# Fitting a nanobody to an ASCH domain

How do you grip a surface that is oily and charged at once? On this ASCH domain-containing protein from Coriobacteriia, aromatic and aliphatic side chains lie beside a scattering of mostly acidic ones. A binder has to cover the nonpolar patches without stranding charges away from water.

The target sequence: MKAISVLPIWGTFFLFGAKSIECRTWQTSHRGDLLICTSSRREPGGISGHAVCVAKLVDIVPFRKKHLELACMDEMPAKPSYAWILEDVRLIRPFPVKGKLRIYEVDEPVEVMSEPVANLSRRAEKEALDVINELYFPLVHFGDDPDARELWS

The starting nanobody: EVQLVESGGGLVQPGGSLRLSCTTSTSIRRVIVAGWYRQAPGKQRELVASIGINGKTKYADSMKGRFTISRDNARNTVFLEMNNLTTEDTAVYYCNARLYTPSRGYKDYWGQGTQVTVSS

Structure prediction before any mutation:
């Protein structure tokens, strides 16, 4: 499966359904399933060095102000950038991965654990939160940061 | 800038109930922790209840069993159901939301407050 790496905190916002646009200065011809992996950087409130979810890359367009919300960004990127439009973000059983730059292949099997997080009924939302609490929480780096603990409390 | 708008405050008799609402200008799914605080005149602001991004809740001991915090992700709203109100619950109630971004780190946002008055 084609994969990209993001900072651990962006992985967290994908899991909770807040993020569905990725901002990059480069493009790809790839469309379809894209495995979201987190970099090895230790960030409080994040999961480092894992495949954390899968999404469907449906389009890449010039990044505009309207993309800021779903990219979870407060301001326009400093360089001309592209909005990678992702749909059907789904929880998986997370597994360790050594991330690489740009797009790479991950050969490990991917076990989908949820319906798309953006379209959940109240029942499906409860089930997705149960998956997060059971499979993702043990992997979170909290450190001594009380803000990170609040993120997952 | 993220904005929080509270509503649902007012005058109520002892033993009465109110529901406070707080609507966020951004997706509530970005809100790491949302909460309600209150401040009575001459007192320090105190936590009433909070709800995390994962749905877990916390309550101050004096509110346990009387108050219920919840969130509605589709409406970008956090609710506080307050039951069995007493005159000691009279205060300004503030909505709080904590977000994280790479550019700003963790930041707390506050509403302007809504007055709750419990009097016979």
């Amino acid at each position: 499966m084609k994969a990209i790496s993001v900072l651990p905190i962006w992985g967290t916002f994908f899991l909770f359904g807040a993020k569905s646009i990725e901002c990059r200065t480069w493009q790809t011809s790839h469309r379809g399933d894209l495995l979201i992996c987190t970099s090895s950087r230790r960030e409080p409130g994040g999961i480092s060095g894992h495949a954390v979810c899968v999404a469907k890359l449906v389009d890449i367009v010039p990044f505009r102000k309207k993309h800021l919300e779903l990219a979870c960004m407060d301001e326009m990127p400093a360089k001309p950038s592209y909005a990678w439009i992702l749909e059907d973000v789904r929880l998986i059983r997370p597994f360790p991965v050594k991330g690489k730059l740009r797009i790479y292949e991950v050969d490990e099997p991917v076990e989908v654990m949820s319906e798309p997080v953006a379209n959940l009924s109240r029942r499906a939302e409860k089930e997705a939160l149960d998956v997060i609490n059971e499979l993702y929480f043990p992997l979170v780096h909290f450190g001594d940061d009380p803000d990170a603990r609040e993120l997952w409390s | 800038e993220v904005q929080l708008v509270e509503s649902g405050g007012g005058l109520v008799q002892p033993g009465g109930s109110l529901r406070l609402s707080c609507t966020t200008s951004t997706s509530i799914r970005r809100v790491i922790v949302a909460g309600w605080y209150r401040q009575a005149p001459g007192k320090q602001r105190e936590l009433v209840a909070s709800i995390g991004i994962n749905g877990k809740t916390k309550y101050a001991d004096s509110m346990k069993g009387r108050f219920t915090i919840s969130r509605d992700n589709a409406r970008n709203t956090v609710f506080l159901e307050m039951n069995n109100l007493t005159t000691e619950d009279t205060a300004v109630y503030y909505c709080n939301a904590r977000l994280y971004t790479p550019s700003r780190g963790y930041k707390d946002y506050w509403g302007q407050g809504t007055q709750v008055t419990v009097s016979s």

Numbering runs sequentially along each chain, with no antibody scheme. Every structure and binding effect here is computed rather than measured. Each trial mutates the parent, the best design so far.

## CDR3 and the target's helix at I9

Trial 1 is Y100L+Y106F. The binder's Y100 rests on target I9, and its Y106 on target D147 and A148. Against the parent, predicted binding is equivalent. L100 reaches target I9, T12, F13 and G45, while F106 sits by D145 and A148. Neither tyrosine hydroxyl seems essential, though the two effects could cancel. The parent stays.

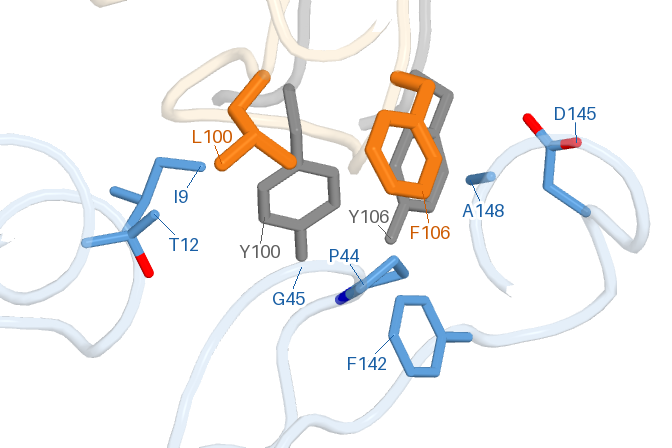
Y100L+Y106F near target I9, T12, D145 and A148, with the old binder laid onto the new pose, old side chains gray, new ones orange and target residues blue. Only one of the repeated predictions is pictured each time, with dashes for its possible hydrogen bonds; the text goes by what most predictions agree on, which may be fewer bonds.

## CDR2 and the target's tail

Trial 2, K56L, replaces a lysine lying against S153, the target's terminal residue. The mutation leaves the nanobody a stronger predicted binder. L56 keeps that contact, and the binder's N54 now nestles against target W152. The lysine had no salt bridge to lose, and leucine probably suits a spot near target F137 and W152 better. K56L joins the parent.

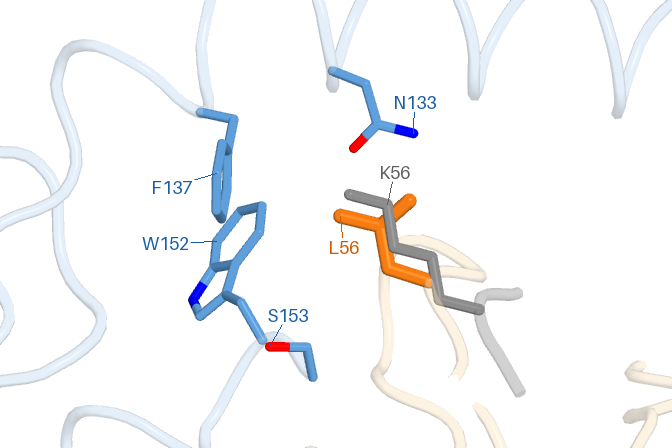
K56L with target N133, F137, W152 and S153.

Trial 3, G52I, adds a branched side chain where glycine only grazes target W152 and S153. With it in place, modelled binding falls sharply. I52 does meet W152, but the binder's N54 loses that residue and its backbone hydrogen bond to target N133. The salt bridge from binder K58 to target E150 also goes. The added bulk likely pries CDR2 out of position, and glycine stays.

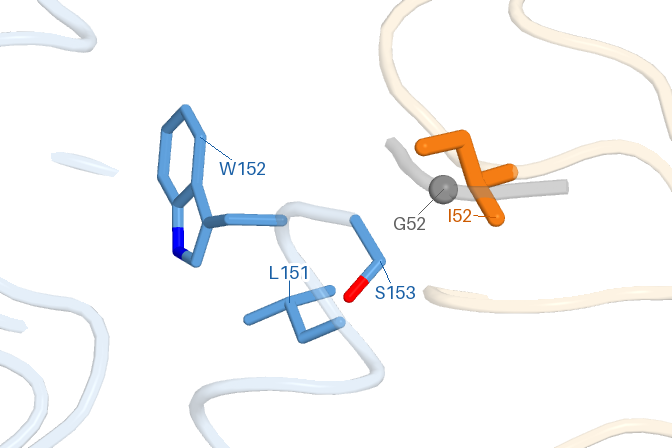
G52I beside target L151, W152 and S153.

## Along CDR3

Trial 4 is S103I+Y106W. In the current parent, S103 hydrogen-bonds to target D74, while Y106 bonds to the backbone of target P44 and touches L151. With the pair introduced, predicted affinity drops. I103 merely brushes target E75, and W106 lies on P44 without the hydrogen bond. Losing polar contacts may be the cost, but either mutation could be responsible. Neither is kept.

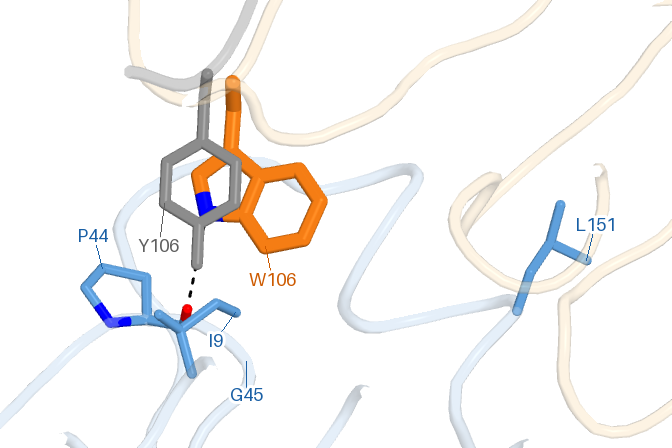
Y106W among target I9, P44, G45 and L151.

Trial 5, P102G, removes a ring that sits against target W10 and M73. Affinity is expected to decrease steeply. Glycine makes only faint contact with W10. It offers almost no surface and lets the backbone move more freely, and both could matter. Proline remains.

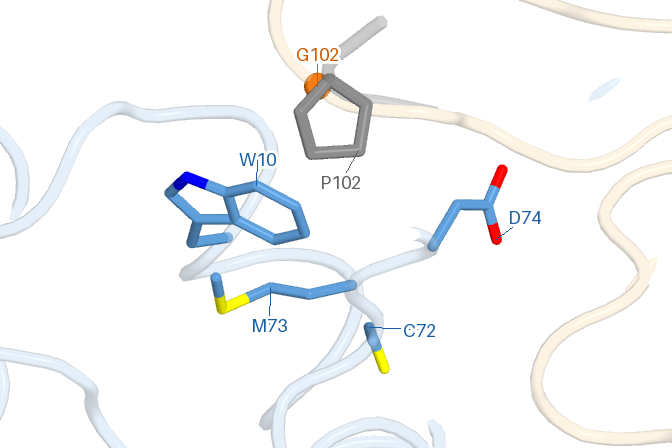
P102G with target W10, C72, M73 and D74.

Trial 6, Y100E, puts an acid in place of the ring covering target I9 and F13. This variant is predicted to bind worse and is dropped. E100 still touches I9, but gives up F13 and comes close to target E43. Repulsion between the acids, on top of lost nonpolar contact, is a plausible cause.

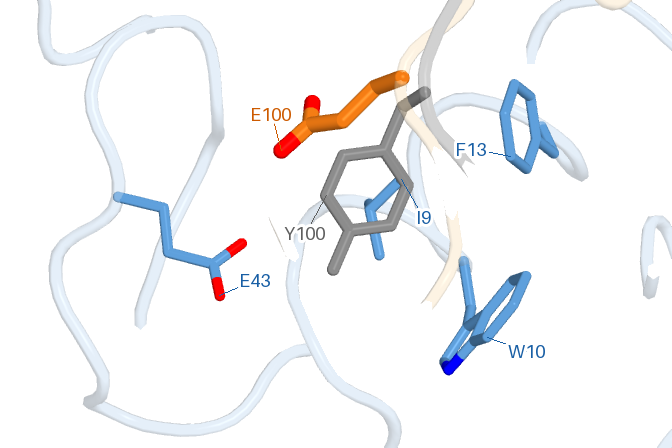
Y100E near target I9, W10, F13 and E43.

## Nonpolar contacts across the loops

Trial 7, I53T+Y100N, makes two positions smaller and more polar. The binder's I53 leans on target F16 and W152, and its Y100 on I9 and F13. Compared with the parent, computed binding is far weaker. The complex cannot be placed reliably, so there are no new contacts to read. Stripping both hydrophobic patches may be too much, though their shares are unknown. The parent stands.

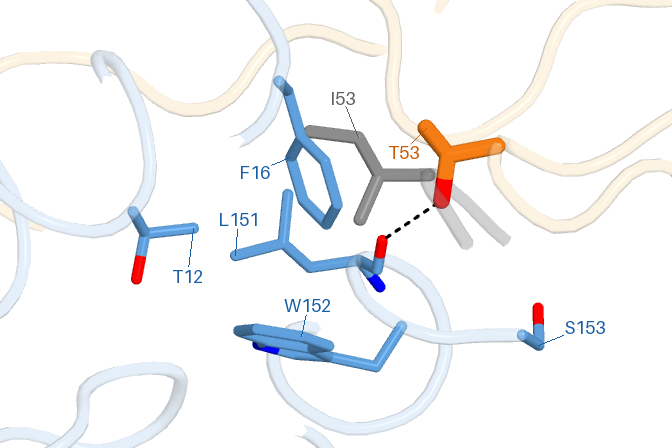
I53T with target T12, F16, L151 and W152.

Trial 8, V33A, trims a CDR1 valine that touches target L151. It leaves a much weaker binder in the prediction. A33 contacts target E150 instead, and binder I53 picks up L151. Farther off, binder R29 loses its salt bridge to target E125, and N54 its hydrogen bonds to target N133. Valine, which stays, may be a spacer that seats the neighboring loops.

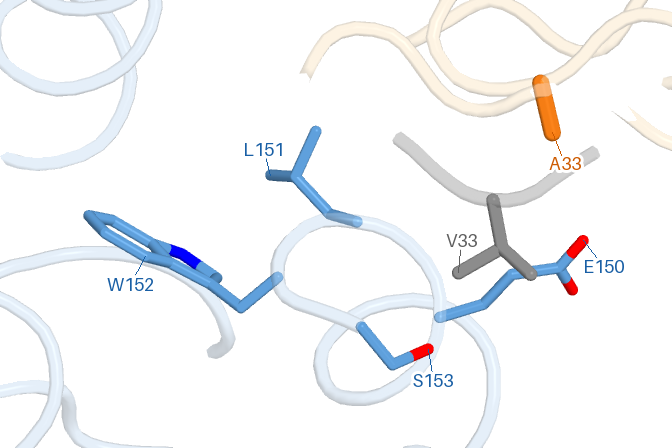
V33A beside target E150, L151 and W152.

Trial 9, P102F, tries a larger ring where proline meets target W10 and M73. With phenylalanine in place, predicted binding stays level, so the parent is unchanged. F102 trades those contacts for a backbone hydrogen bond to target D74. Proline is evidently replaceable, and the contacts alone don't explain why phenylalanine fares so much better than glycine.

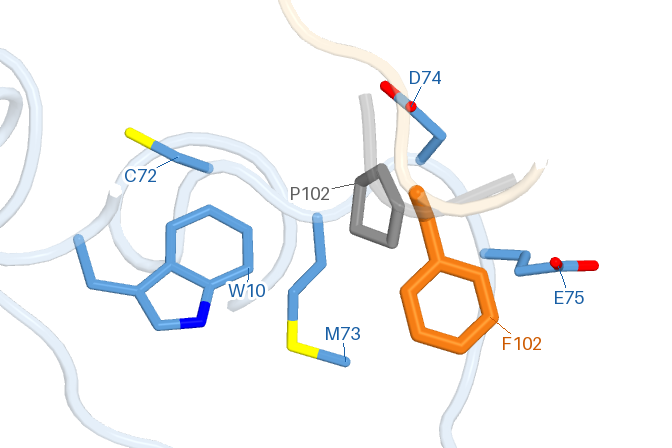
P102F with target W10, M73, D74 and E75.

Trial 10 is G52M+Y100L. The binder's G52 skims target W152 and S153, and its Y100 covers I9 and F13. With both introduced, modelled affinity falls, and the pair is set aside. M52 reaches target L151 and L100 spans I9, T12 and F13, but binder N54 loses target F16 and W152. Trials 1 and 3 make crowding at 52 the likelier cause, although this trial cannot isolate it.

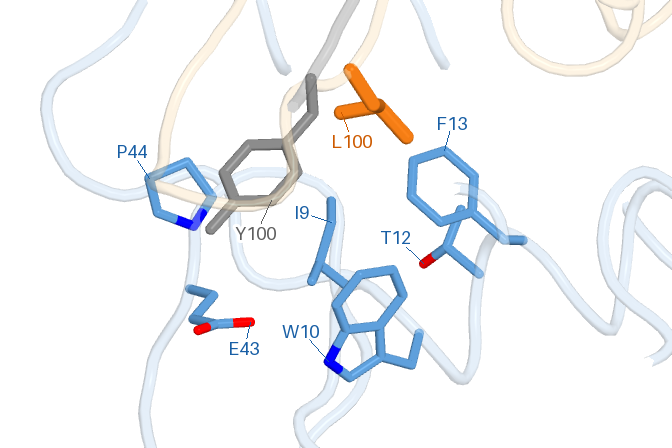
Y100L among target I9, W10, T12 and F13.

## CDR1 and its neighbors

Trial 11, R29L, replaces an arginine that lies along target G17 and A18, hydrogen-bonds to the backbone of F16 and forms a salt bridge with E125. Affinity will probably decrease a great deal. Leucine preserves the contact with G17 and A18 but can make neither polar interaction, which suggests that the charged tip matters most. Arginine is retained.

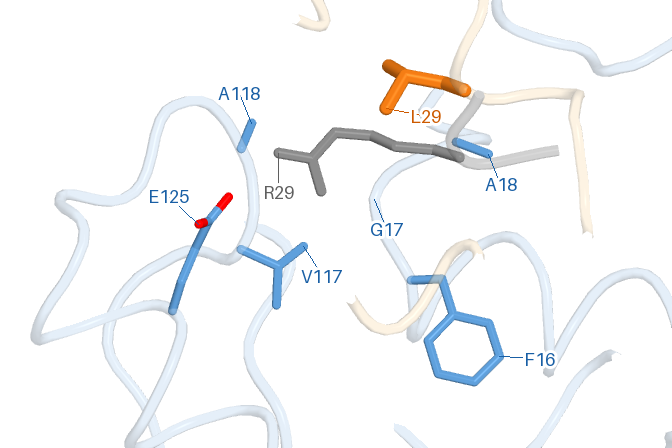
R29L with target F16, G17, A18 and E125.

Trial 12 is V33I+R98Y. The binder's V33 touches target L151, while R98 in CDR3 has only glancing contact with target D147, E150 and L151. The variant binds better in the model. I33 and Y98 both settle against target R149 and L151, and binder R30 and S103 gain hydrogen bonds to target C72 and D74, respectively. The pair probably fits the target's tail more snugly, and it removes a positive charge near R149. The credit cannot be divided, and both mutations enter the parent.

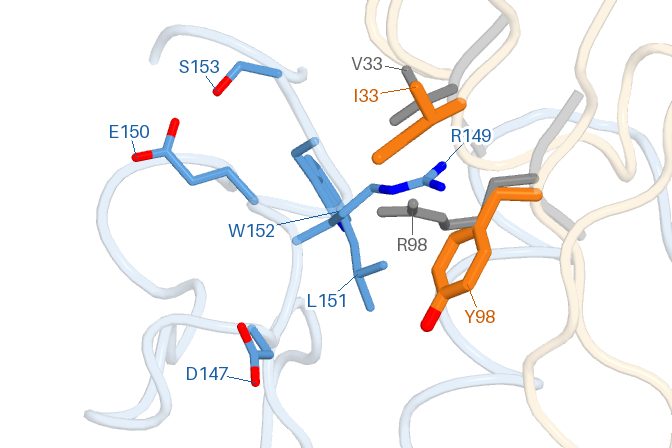
V33I+R98Y against target R149, E150 and L151.

## CDR2 beside the target's N133

Trial 13, L56N, swaps the leucine on target S153 for a polar amide of similar size. Relative to the parent, predicted binding is weaker. N56 loses S153 and hardly reaches target N133, while binder N54 no longer presses against N133. Since leucine outperforms both lysine and asparagine, this position appears to prefer a nonpolar side chain. Leucine stays.

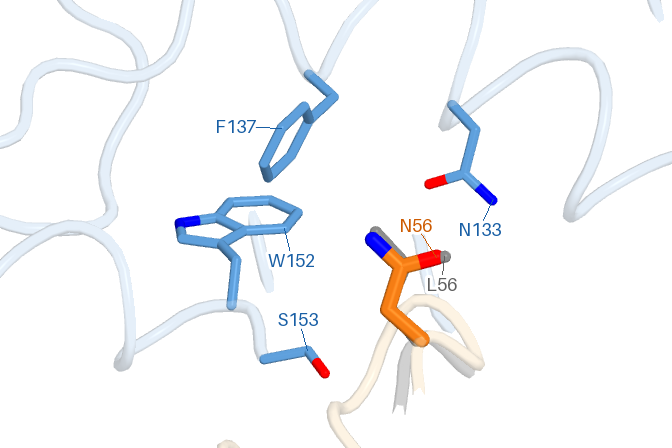
L56N near target N133, F137, W152 and S153.

Trial 14 is N54S+P102S. The binder's N54 fits among target F16, N133 and W152, hydrogen-bonding to the latter two, while P102 lies on W10 and M73. The pair leaves a far weaker predicted binder and is discarded. S54 retains only its touch on W152, and S102 switches to hydrogen bonding with target D74. Serine may be too short to rebuild the asparagine's network, but trial 5 shows that shrinking 102 can be costly by itself.

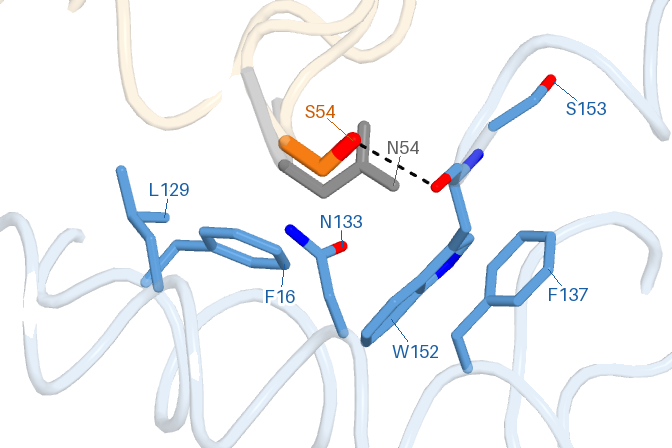
N54S with target F16, N133 and W152.

## The target's acidic stretch around E69 and D74

Trial 15, R30L+R104G, removes two arginines. The binder's R30 lies against target F13 and C72, bonds to the C72 backbone and pairs with E69, while R104 only just reaches target D74. With these mutations in place, computed binding plunges. L30 touches target F13 and A18, and G104 has no lasting partner. The pose shifts, and binder T26 and S27 lose their hydrogen bonds to E69. R30 looks like the greater loss, though it was never changed alone. Both arginines stay.

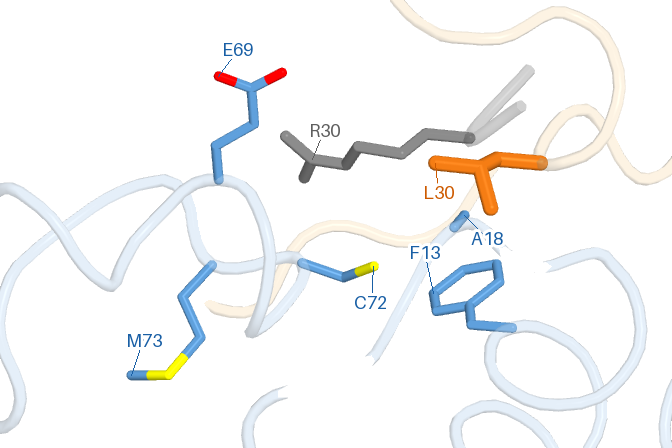
R30L with target F13, A18, E69 and C72.

## The whole interface

The best design carries V33I+K56L+R98Y. It is predicted to bind far better than the starting nanobody, with moderate confidence in the modelled interface.

Its sequence: EVQLVESGGGLVQPGGSLRLSCTTSTSIRRVIIAGWYRQAPGKQRELVASIGINGLTKYADSMKGRFTISRDNARNTVFLEMNNLTTEDTAVYYCNAYLYTPSRGYKDYWGQGTQVTVSS

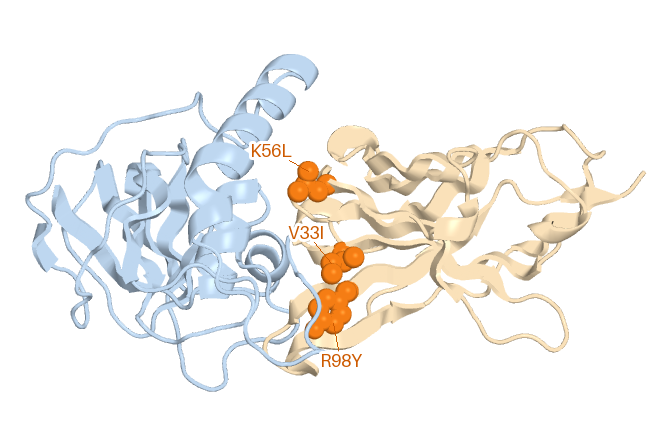
The final complex, with the target pale blue, the binder pale orange and the side chains that differ from the start as orange spheres.

The predictions favor a binder that meets the target's acids with well-placed polar groups. Keep arginine at 29 for target E125 and probably at 30 for E69. Asparagine at 54, bonded to target N133 and W152, and serine at 103, bonded to D74, also look worth keeping, though both were changed only in pairs.

Elsewhere, they favor fitted nonpolar side chains: I33 with Y98 over target R149 and L151, leucine at 56 by S153, and probably isoleucine at 53 on F16. Position 100 suits tyrosine, or perhaps leucine, over target I9 and F13, and 102 accepts proline or phenylalanine. The predictions argue against bulk at 52, an acid at 100, and cutting 33 down to alanine or 102 to glycine.